Tuning a nanobody against MoaD

The surface this nanobody covers on MoaD, a subunit of bacterial molybdopterin synthase, is a stretch of beta sheet with a neighbouring helix and loops. It offers aromatic and aliphatic side chains bordered by charged ones.

Target sequence: MEEEKMEVDVRIPAPLKKLAGEKDVIKSQGKTVGEVLRSLTDAYPGLEERLRDEKGEVRRFISIYVNDEDIRFIQNLETPLKEGDQISIIPAIAGGASLRRRVTQGPSII

Starting nanobody: QVQLVESGGGLVQAGGSLRLSCAASGFTLSSYEVNWFRRAPGKEREFVAAINKGGDRTFYTDSVQGRFTISRDHAKNTVSLQMNSLRPEDTAVYYCAALPRRGGYLEYYWGQGTRVTVSA

In silico complex, binder last:
């Protein structure tokens, strides 16, 4: 039986880099998205409050993708991972001002 | 240069309906997942609805499930949000967002928003 020690890249959005050791990408372990996120926040505790609410659920303005696919269309936090997968954490309020050529109601920056 | 433009907002009485539209120019919208978000006064943006690239899967936040329907129109290069049984709590600026990959990572690209006001 192979040791199931799945390591994947987690891409950290710019607004969260200070809480993630100033890294763009962190290698984290888990068989599912949920396990990888837990390992990530165990290693970088400052991310916990930014990613999860007081009930421990991922915040509603955070989108999570495996490669190019939104986990909401797969299995959410139970989405299984394969070797070489990349997880992206995408805050809905991050990047708004930098991507908008015109600011309509102020930037959505974390 | 890509552009997303929302339309269809307005003032409606509770129990009424509105249909929002998100039109893309400069790119093919059906190549991307599209989301609707909304921002009520004094609150953070919250997710409302999403449709995958193929258009065969949709997802809704609990508070709009059964009342809102997201759909694509490939011929018009648009995504729509049909909003039925509107409540005052649905009052917000509604934004559509596409998620293009840029240089190896994903970032939302937002429209300017369209205002929806639901009066009691």
């Amino acid at each position: 039986m192979e040791e199931e020690k799945m390591e994947v890249d987690v891409r950290i959005p710019a607004p969260l880099k200070k809480l993630a050791g100033e890294k763009d990408v962190i290698k984290s372990q888990g068989k599912t998205v949920g396990e990888v996120l837990r390992s990530l926040t165990d290693a970088y505790p400052g991310l916990e409050e930014r990613l999860r609410d007081e009930k421990g659920e991922v915040r509603r303005f955070i989108s999570i993708y495996v490669n190019d696919e939104d986990i909401r269309f797969i299995q959410n936090l139970e989405t299984p991972l394969k070797e070489g997968d990349q997880i992206s954490i995408i805050p809905a309020i991050a990047g708004g001002a930098s991507l908008r050529r015109r600011v309509t109601q102020g930037p959505s920056i974390i | 240069q890509v552009q997303l433009v929302e339309s269809g907002g307005g003032l409606v009485q509770a129990g009424g309906s509105l249909r929002l539209s998100c039109a893309a120019s400069g790119f093919t919208l059906s190549s991307y997942e599209v989301n609707w978000f909304r921002r009520a006064p004094g609150k953070e943006r919250e997710f409302v609805a999403a449709i995958n690239k193929g258009g065969d899967r949709t997802f809704y936040t609990d508070s709009v499930q059964g009342r809102f329907t997201i759909s694509r129109d490939h011929a018009k290069n648009t995504v729509s949000l049909q909003m039925n049984s509107l409540r005052p709590e649905d009052t917000a600026v509604y934004y559509c967002a596409a998620l293009p990959r840029r240089g190896g990572y994903l970032e939302y690209y937002w429209g300017q928003g369209t205002r929806v006001t639901v009066s009691a």

All structures and changes in binding here come from computer prediction, and none has been measured. Numbering runs sequentially along each chain, with no antibody scheme. Substitutions are always in the binder, and each mutant is built from and compared with the reference, meaning the best design so far.

At the start, binder Leu99 and Leu106 in CDR3 rest on target Tyr65 and Ile90. Binder Glu33 in CDR1 hydrogen bonds to that tyrosine, while CDR2 covers the target's helical Arg72 and Phe73.

In this model, R101K with L106Y appears to leave the binder better at binding the target. Both sit in CDR3. Lys101 keeps the arginine's salt bridge to target Asp68 but drops its hydrogen bond to the target Asn67 backbone. Tyr106 covers target Tyr65 and Ile90 as leucine does, and adds packing and a hydrogen bond with Asp68. That extra reach may help, though the pose shifts and neither substitution is tested alone. This pair becomes the reference.

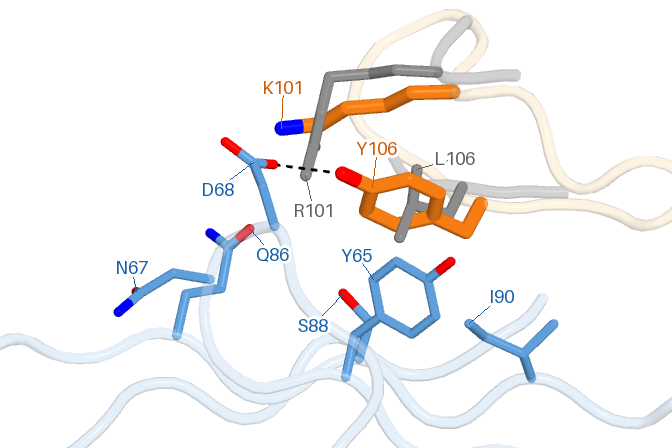
L106Y and R101K near target Tyr65, Asp68 and Ile90, with old side chains gray, new ones orange and target residues blue. In every panel, a dashed line is a polar contact in that particular model; a bond that most other predictions lack is treated as absent in the text.

E33R with T58L is expected to lower affinity sharply. Binder Glu33 normally bonds to target Tyr65 and pairs with target Arg72, while Thr58 in CDR2 only grazes target Phe73. The mutant has no reliable docked structure, so repulsion between the new arginine and target Arg72 is only a plausible explanation.

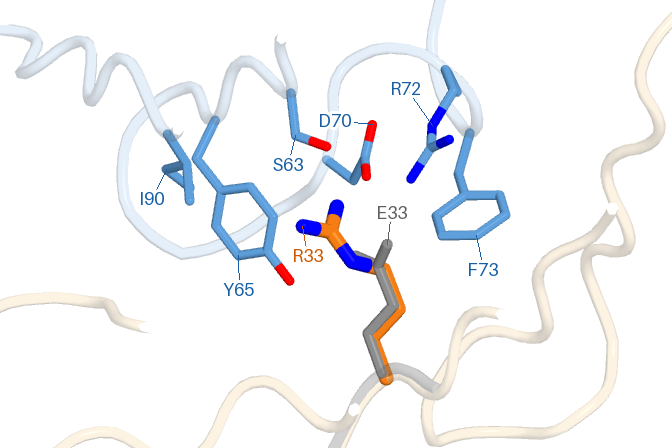
E33R laid onto the earlier pose, among target Tyr65, Asp70, Arg72 and Phe73.

Honestly, the E33N plus Y105R mutant looks like a wash in the prediction. Binder Asn33 keeps the hydrogen bond to target Tyr65, losing both the salt bridge to Arg72 and the like-charge contact with Asp70. In CDR3, Arg105 only brushes target Arg11, which the tyrosine lies against. The shifted pose adds framework salt bridges to target Arg59 and Arg60, so gains and losses may cancel. The reference stays.

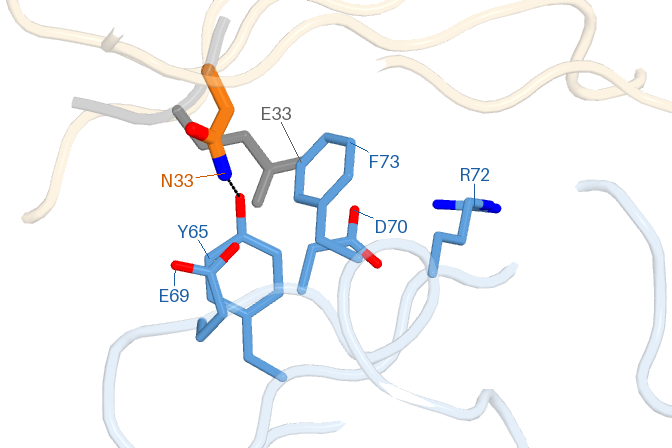
E33N beside target Tyr65, Asp70, Arg72 and Phe73.

R57V with Y108L appears, as modelled, to leave the binder much worse at binding, with no trustworthy pose. In the reference, CDR2's Arg57 lies against target Phe73 and bonds to its backbone, while CDR3's Tyr108 bonds to target Ser63 and covers Ile90 through Ala92. Neither new side chain can hydrogen bond, which may loosen both areas.

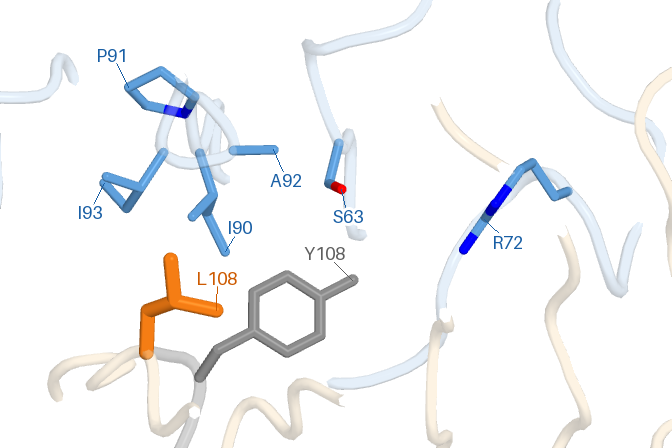
Y108L near target Ser63, Ile90, Pro91 and Ala92.

K101R with Y105K is expected to lower affinity. Binder residue 101 loses its salt bridge to target Asp68, and residue 105 leaves target Arg11. Arginine makes that bridge in the starting design, so the cause may be the shifted pose, which also takes the packing of binder Glu33 and Leu99 off target Tyr65.

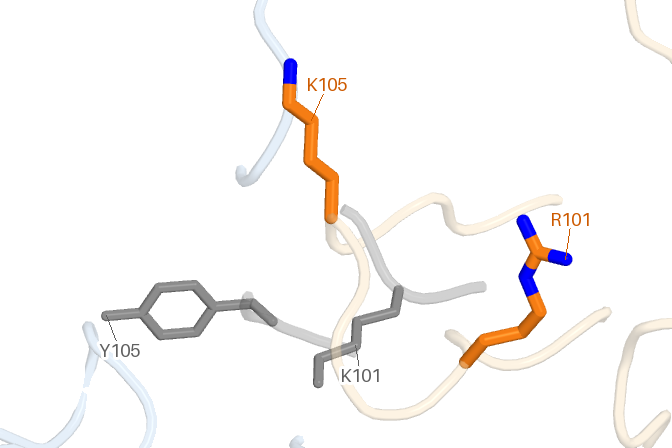
Y105K and K101R, with the old binder laid onto the new pose and no target residue close enough to draw.

The R57S plus L99K mutant looks like a big step backward in the prediction, and cannot be placed with confidence. Binder Leu99 ordinarily sits on target Tyr65 and Ile90, where burying a lysine's charge would probably be costly. Serine may also be too short to replace binder Arg57 against target Phe73.

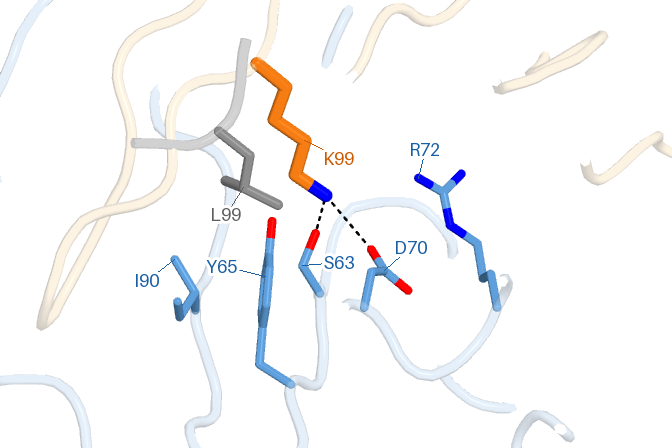
L99K near target Ser63, Tyr65 and Ile90.

In this model, R57E with Y106I appears to leave the binder far worse at binding. No dependable pose emerges to explain it. Glutamate cannot donate arginine's hydrogen bond to the target Phe73 backbone, and isoleucine cannot make tyrosine's bond to target Asp68, so either could contribute.

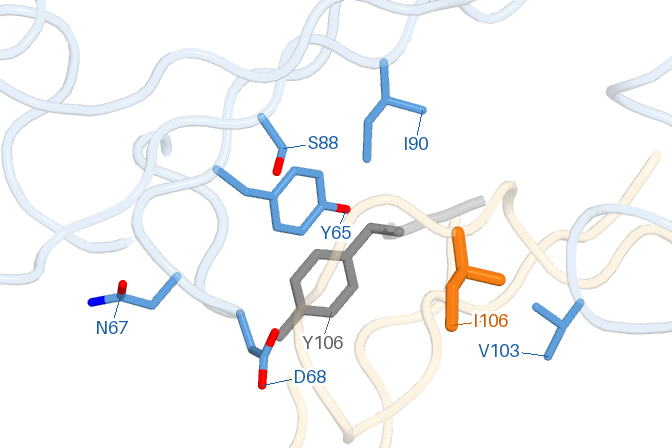
Y106I near target Tyr65, Asp68 and Ile90.

F27R with E33T, both in CDR1, is expected to weaken binding. Binder residue 27 has no stable contact before or after. Thr33 still touches target Phe73 but lets go of Tyr65 and Arg72 as the pose moves. Since asparagine keeps the bond to target Tyr65 and is tolerated, that bond is a reasonable suspect.

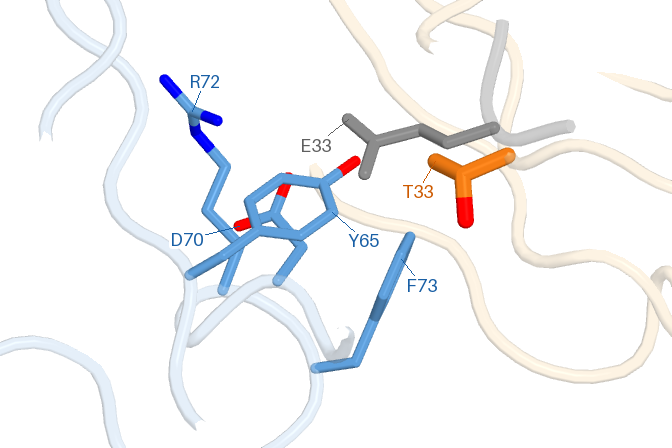
E33T beside target Tyr65, Asp70, Arg72 and Phe73.

The Y32L plus Y108R mutant looks like a step backward for predicted binding. In CDR1, Leu32 loses the tyrosine's hydrogen bond to the backbone of target Ile110. Binder Arg108 still bonds to target Ser63 and touches Ala92, but no longer covers Ile90 or Pro91, suggesting that the ring matters as well as the hydroxyl.

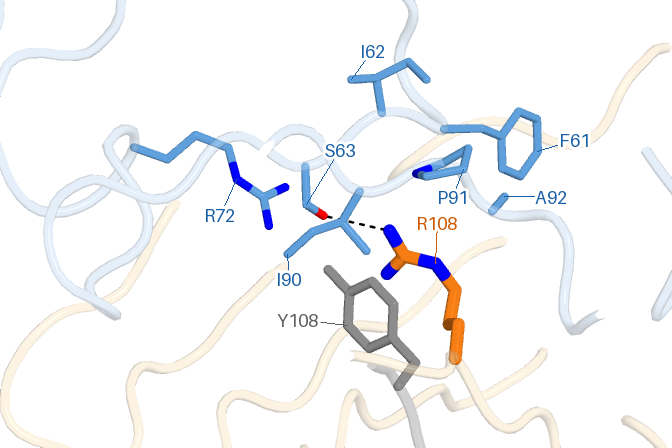
Y108R near target Ser63, Ile90, Pro91 and Ala92.

As modelled, E33M with F59H appears to leave the binder worse at binding. Binder Met33 rests on target Tyr65 without hydrogen bonding to it. In CDR2, His59 keeps the phenylalanine's contact with target Arg72, adds a bond to its backbone and reaches Phe73. Those gains may be too small to offset losing the glutamate.

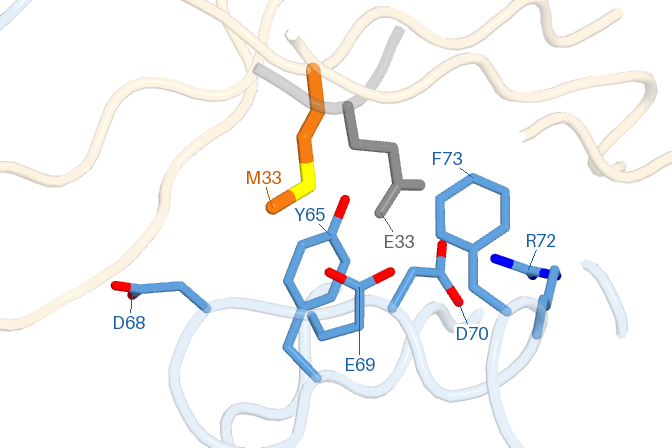
E33M among target Tyr65, Asp70, Arg72 and Phe73.

N35Y with Y108K is expected to cut affinity heavily. In CDR1, Tyr35 trades the asparagine's bond to target Arg72 for bonds to target Tyr65 and Asp70. Its bulk may crowd binder Glu33, which loses its salt bridge and ends up near the like charge of target Glu69. Meanwhile, binder Lys108 loses the bond to target Ser63 and only skims Ile90 through Ala92.

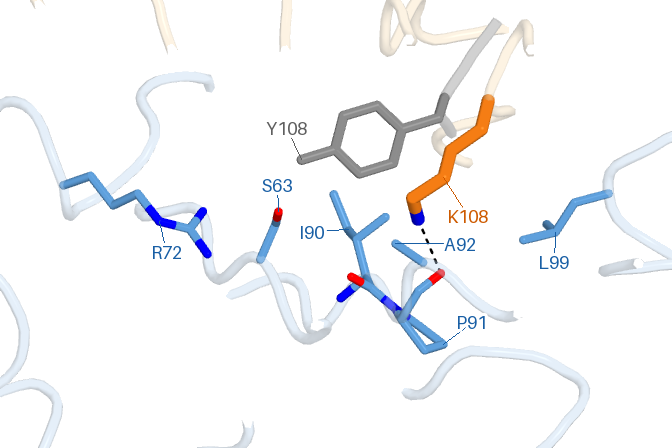
Y108K near target Ser63, Ile90, Pro91 and Ala92.

Honestly, the E33A plus Y106V mutant looks like a setback in the model. Binder Ala33 hardly reaches target Phe73, and binder Val106 hardly reaches target Ile90. Both lose contact with target Tyr65, and their hydrogen bonds go too, so the side chains are probably too short.

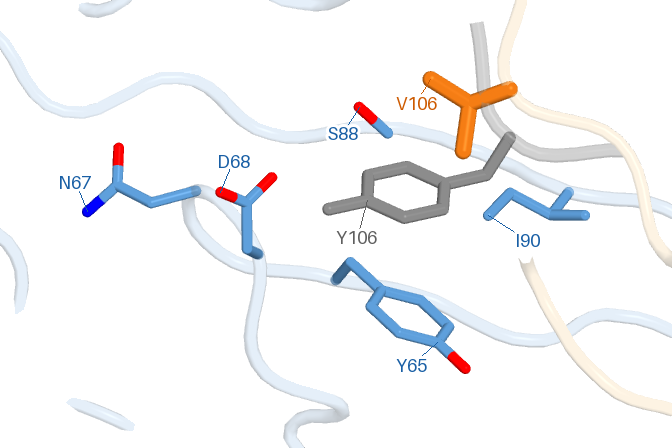
Y106V near target Tyr65, Asp68 and Ile90.

In this model, K53R with P100V appears to leave the binder better at binding. In CDR2, Lys53 only grazes target Asp68, whereas arginine hydrogen bonds to its backbone. In CDR3, Pro100 has no lasting contact, whereas valine meets Pro107 in the target's tail. The benefit plausibly comes from recruiting underused positions while sparing existing contacts. Both substitutions are carried forward.

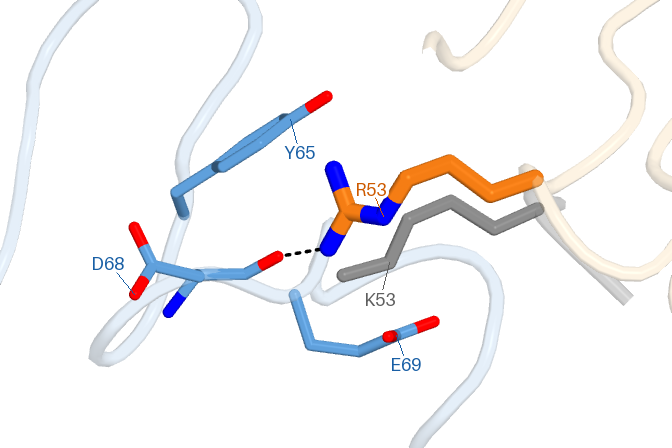
K53R near target Tyr65, Asp68 and Glu69.

G104K with Y106L is expected to raise affinity. In CDR3, Lys104 replaces glycine's backbone hydrogen bond to target Arg11 with packing against it, despite their like charges. Binder Leu106 gives up the bond to target Asp68 but touches target Tyr65, Asp68, Ser88 and Ile90. The pose shifts, pairing the backbones of binder Phe47 and target Arg60, while binder Arg53 releases target Asp68. A better overall fit may outweigh the lost bonds. This is the new reference.

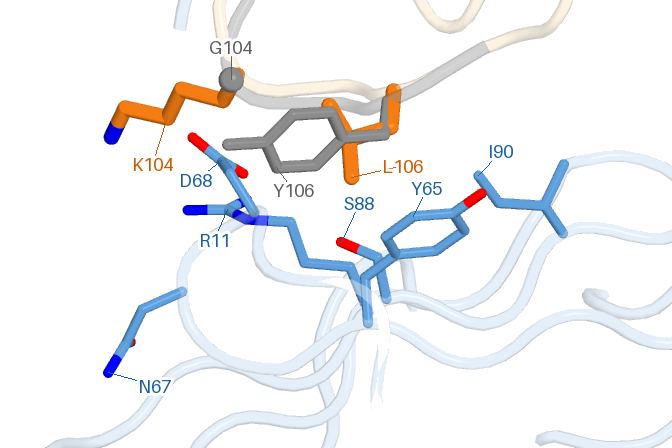
Y106L and G104K near target Arg11, Tyr65, Asp68, Ser88 and Ile90.

The E33G plus L106V mutant looks like a large step backward in predicted affinity. Binder Gly33 loses the glutamate's hold on target Tyr65 and Phe73, and binder Val106 retains only target Ile90. The binder shifts, and CDR3 loses touch with target Arg11 and Pro107. Uncovering target Tyr65 is again a likely cost.

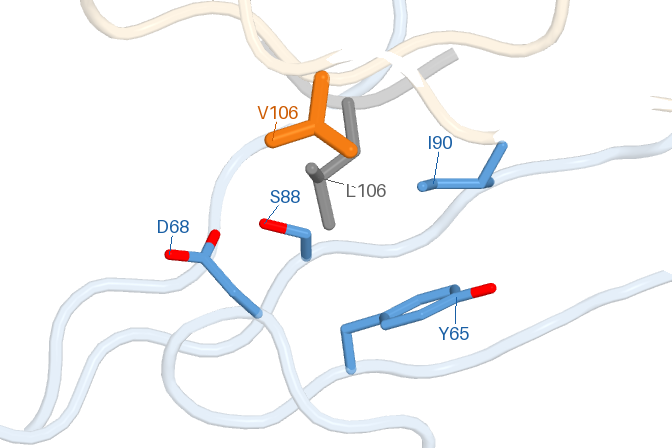
L106V near target Tyr65, Asp68, Ser88 and Ile90.

F59G with L106F appears in the model to leave the binder worse at binding. Glycine removes the CDR2 ring lying on target Arg72 and Phe73. Binder Phe106 keeps most of leucine's partners but not target Asp68, and binder Tyr108 loses a hydrogen bond to target Tyr65. Either substitution could be responsible.

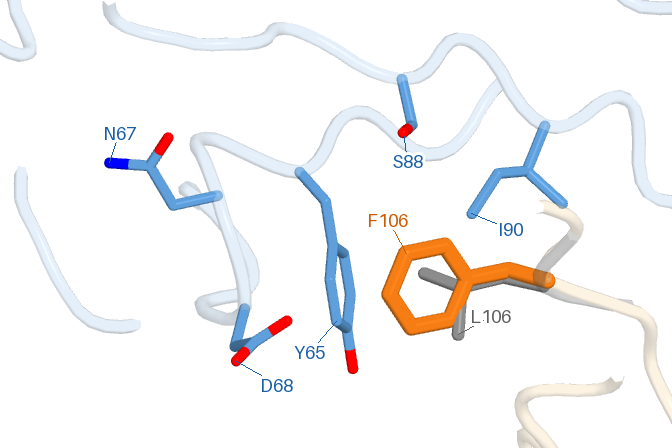
L106F near target Tyr65, Asp68, Ser88 and Ile90.

F59P with L106M is expected to lower affinity greatly. Binder Pro59 still meets target Arg72 and Phe73, and binder Met106 loses only target Ser88. Elsewhere, the backbone bond to target Arg60 disappears, as does binder Lys101's packing on target Asp68. These changes don't readily explain so large a drop, though proline may strain the CDR2 backbone.

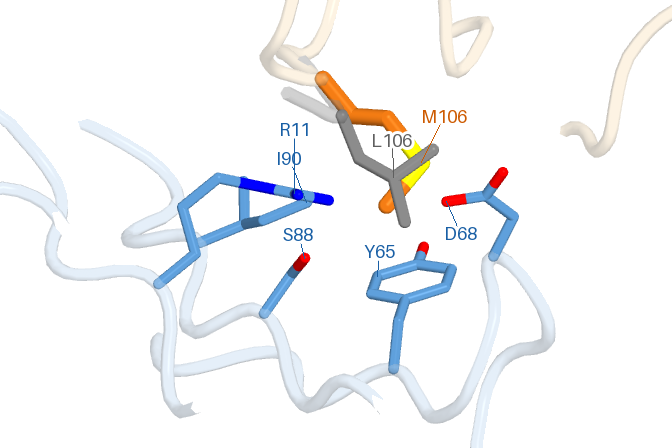
L106M near target Tyr65, Asp68, Ser88 and Ile90.

The K101R plus K104G mutant looks like a step backward in the prediction. Both restore starting residues. Binder Arg101 keeps the salt bridge to target Asp68 without lysine's packing, and binder Gly104 trades packing on target Arg11 for a backbone hydrogen bond. This suggests that the lysines' hydrocarbon stems are useful, although their effects cannot be separated.

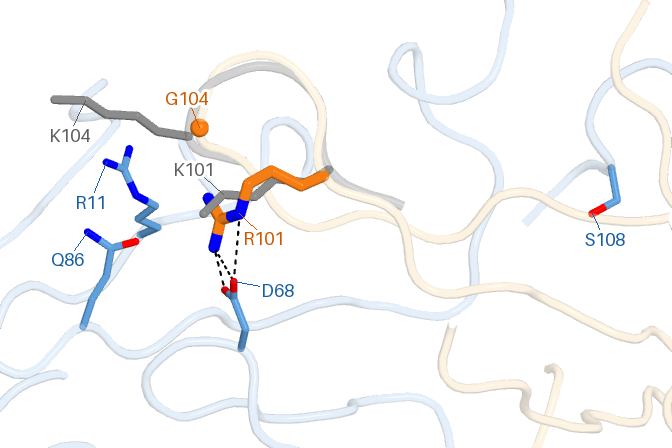
K101R and K104G near target Arg11, Asp68, Gln86 and Ser108.

The best design overall carries K53R, P100V, R101K and G104K, with binder position 106 back at leucine. It is predicted to bind far better than the start, with a confidently modelled interface.

Final nanobody: QVQLVESGGGLVQAGGSLRLSCAASGFTLSSYEVNWFRRAPGKEREFVAAINRGGDRTFYTDSVQGRFTISRDHAKNTVSLQMNSLRPEDTAVYYCAALVKRGKYLEYYWGQGTRVTVSA

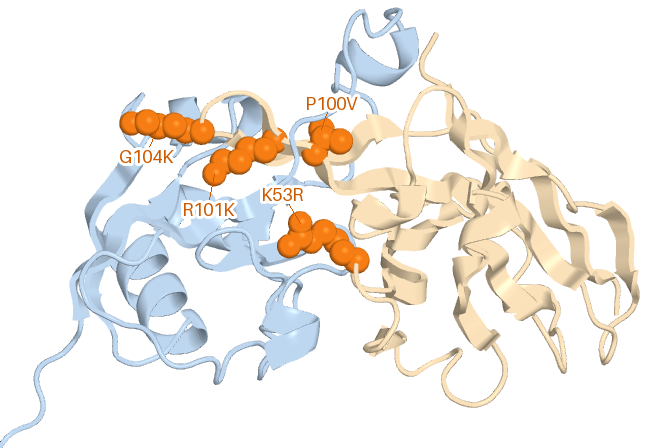
The final complex, with the target pale blue, the binder pale orange and side chains that differ from the start as orange spheres.

So what does MoaD want from a binder? Every mutant changes two residues, so preferences at single positions are inferences. The predictions favor keeping target Tyr65 and Ile90 covered, using binder Leu99, leucine or tyrosine at 106, and Tyr108, whose hydroxyl also reaches target Ser63. At binder position 33 they favor a hydrogen bond partner for target Tyr65, either glutamate or asparagine, so the charge seems optional. On the helix, they favor binder Arg57 and Phe59 against target Phe73 and Arg72.

Around that core, the predictions favor binder Lys101 on target Asp68, binder Lys104 along target Arg11, and binder Val100 and Arg53, which end up meeting the target's tail at Pro107 and Ile110. They disfavor designs that put a small, nonpolar or positive residue at binder position 33, a beta-branched one at 106, a positive charge at 99 or a bulky ring at 35, and those that replace binder Arg57, Phe59 or Tyr108. New contacts at the rim appear to pay off only while the core stays covered.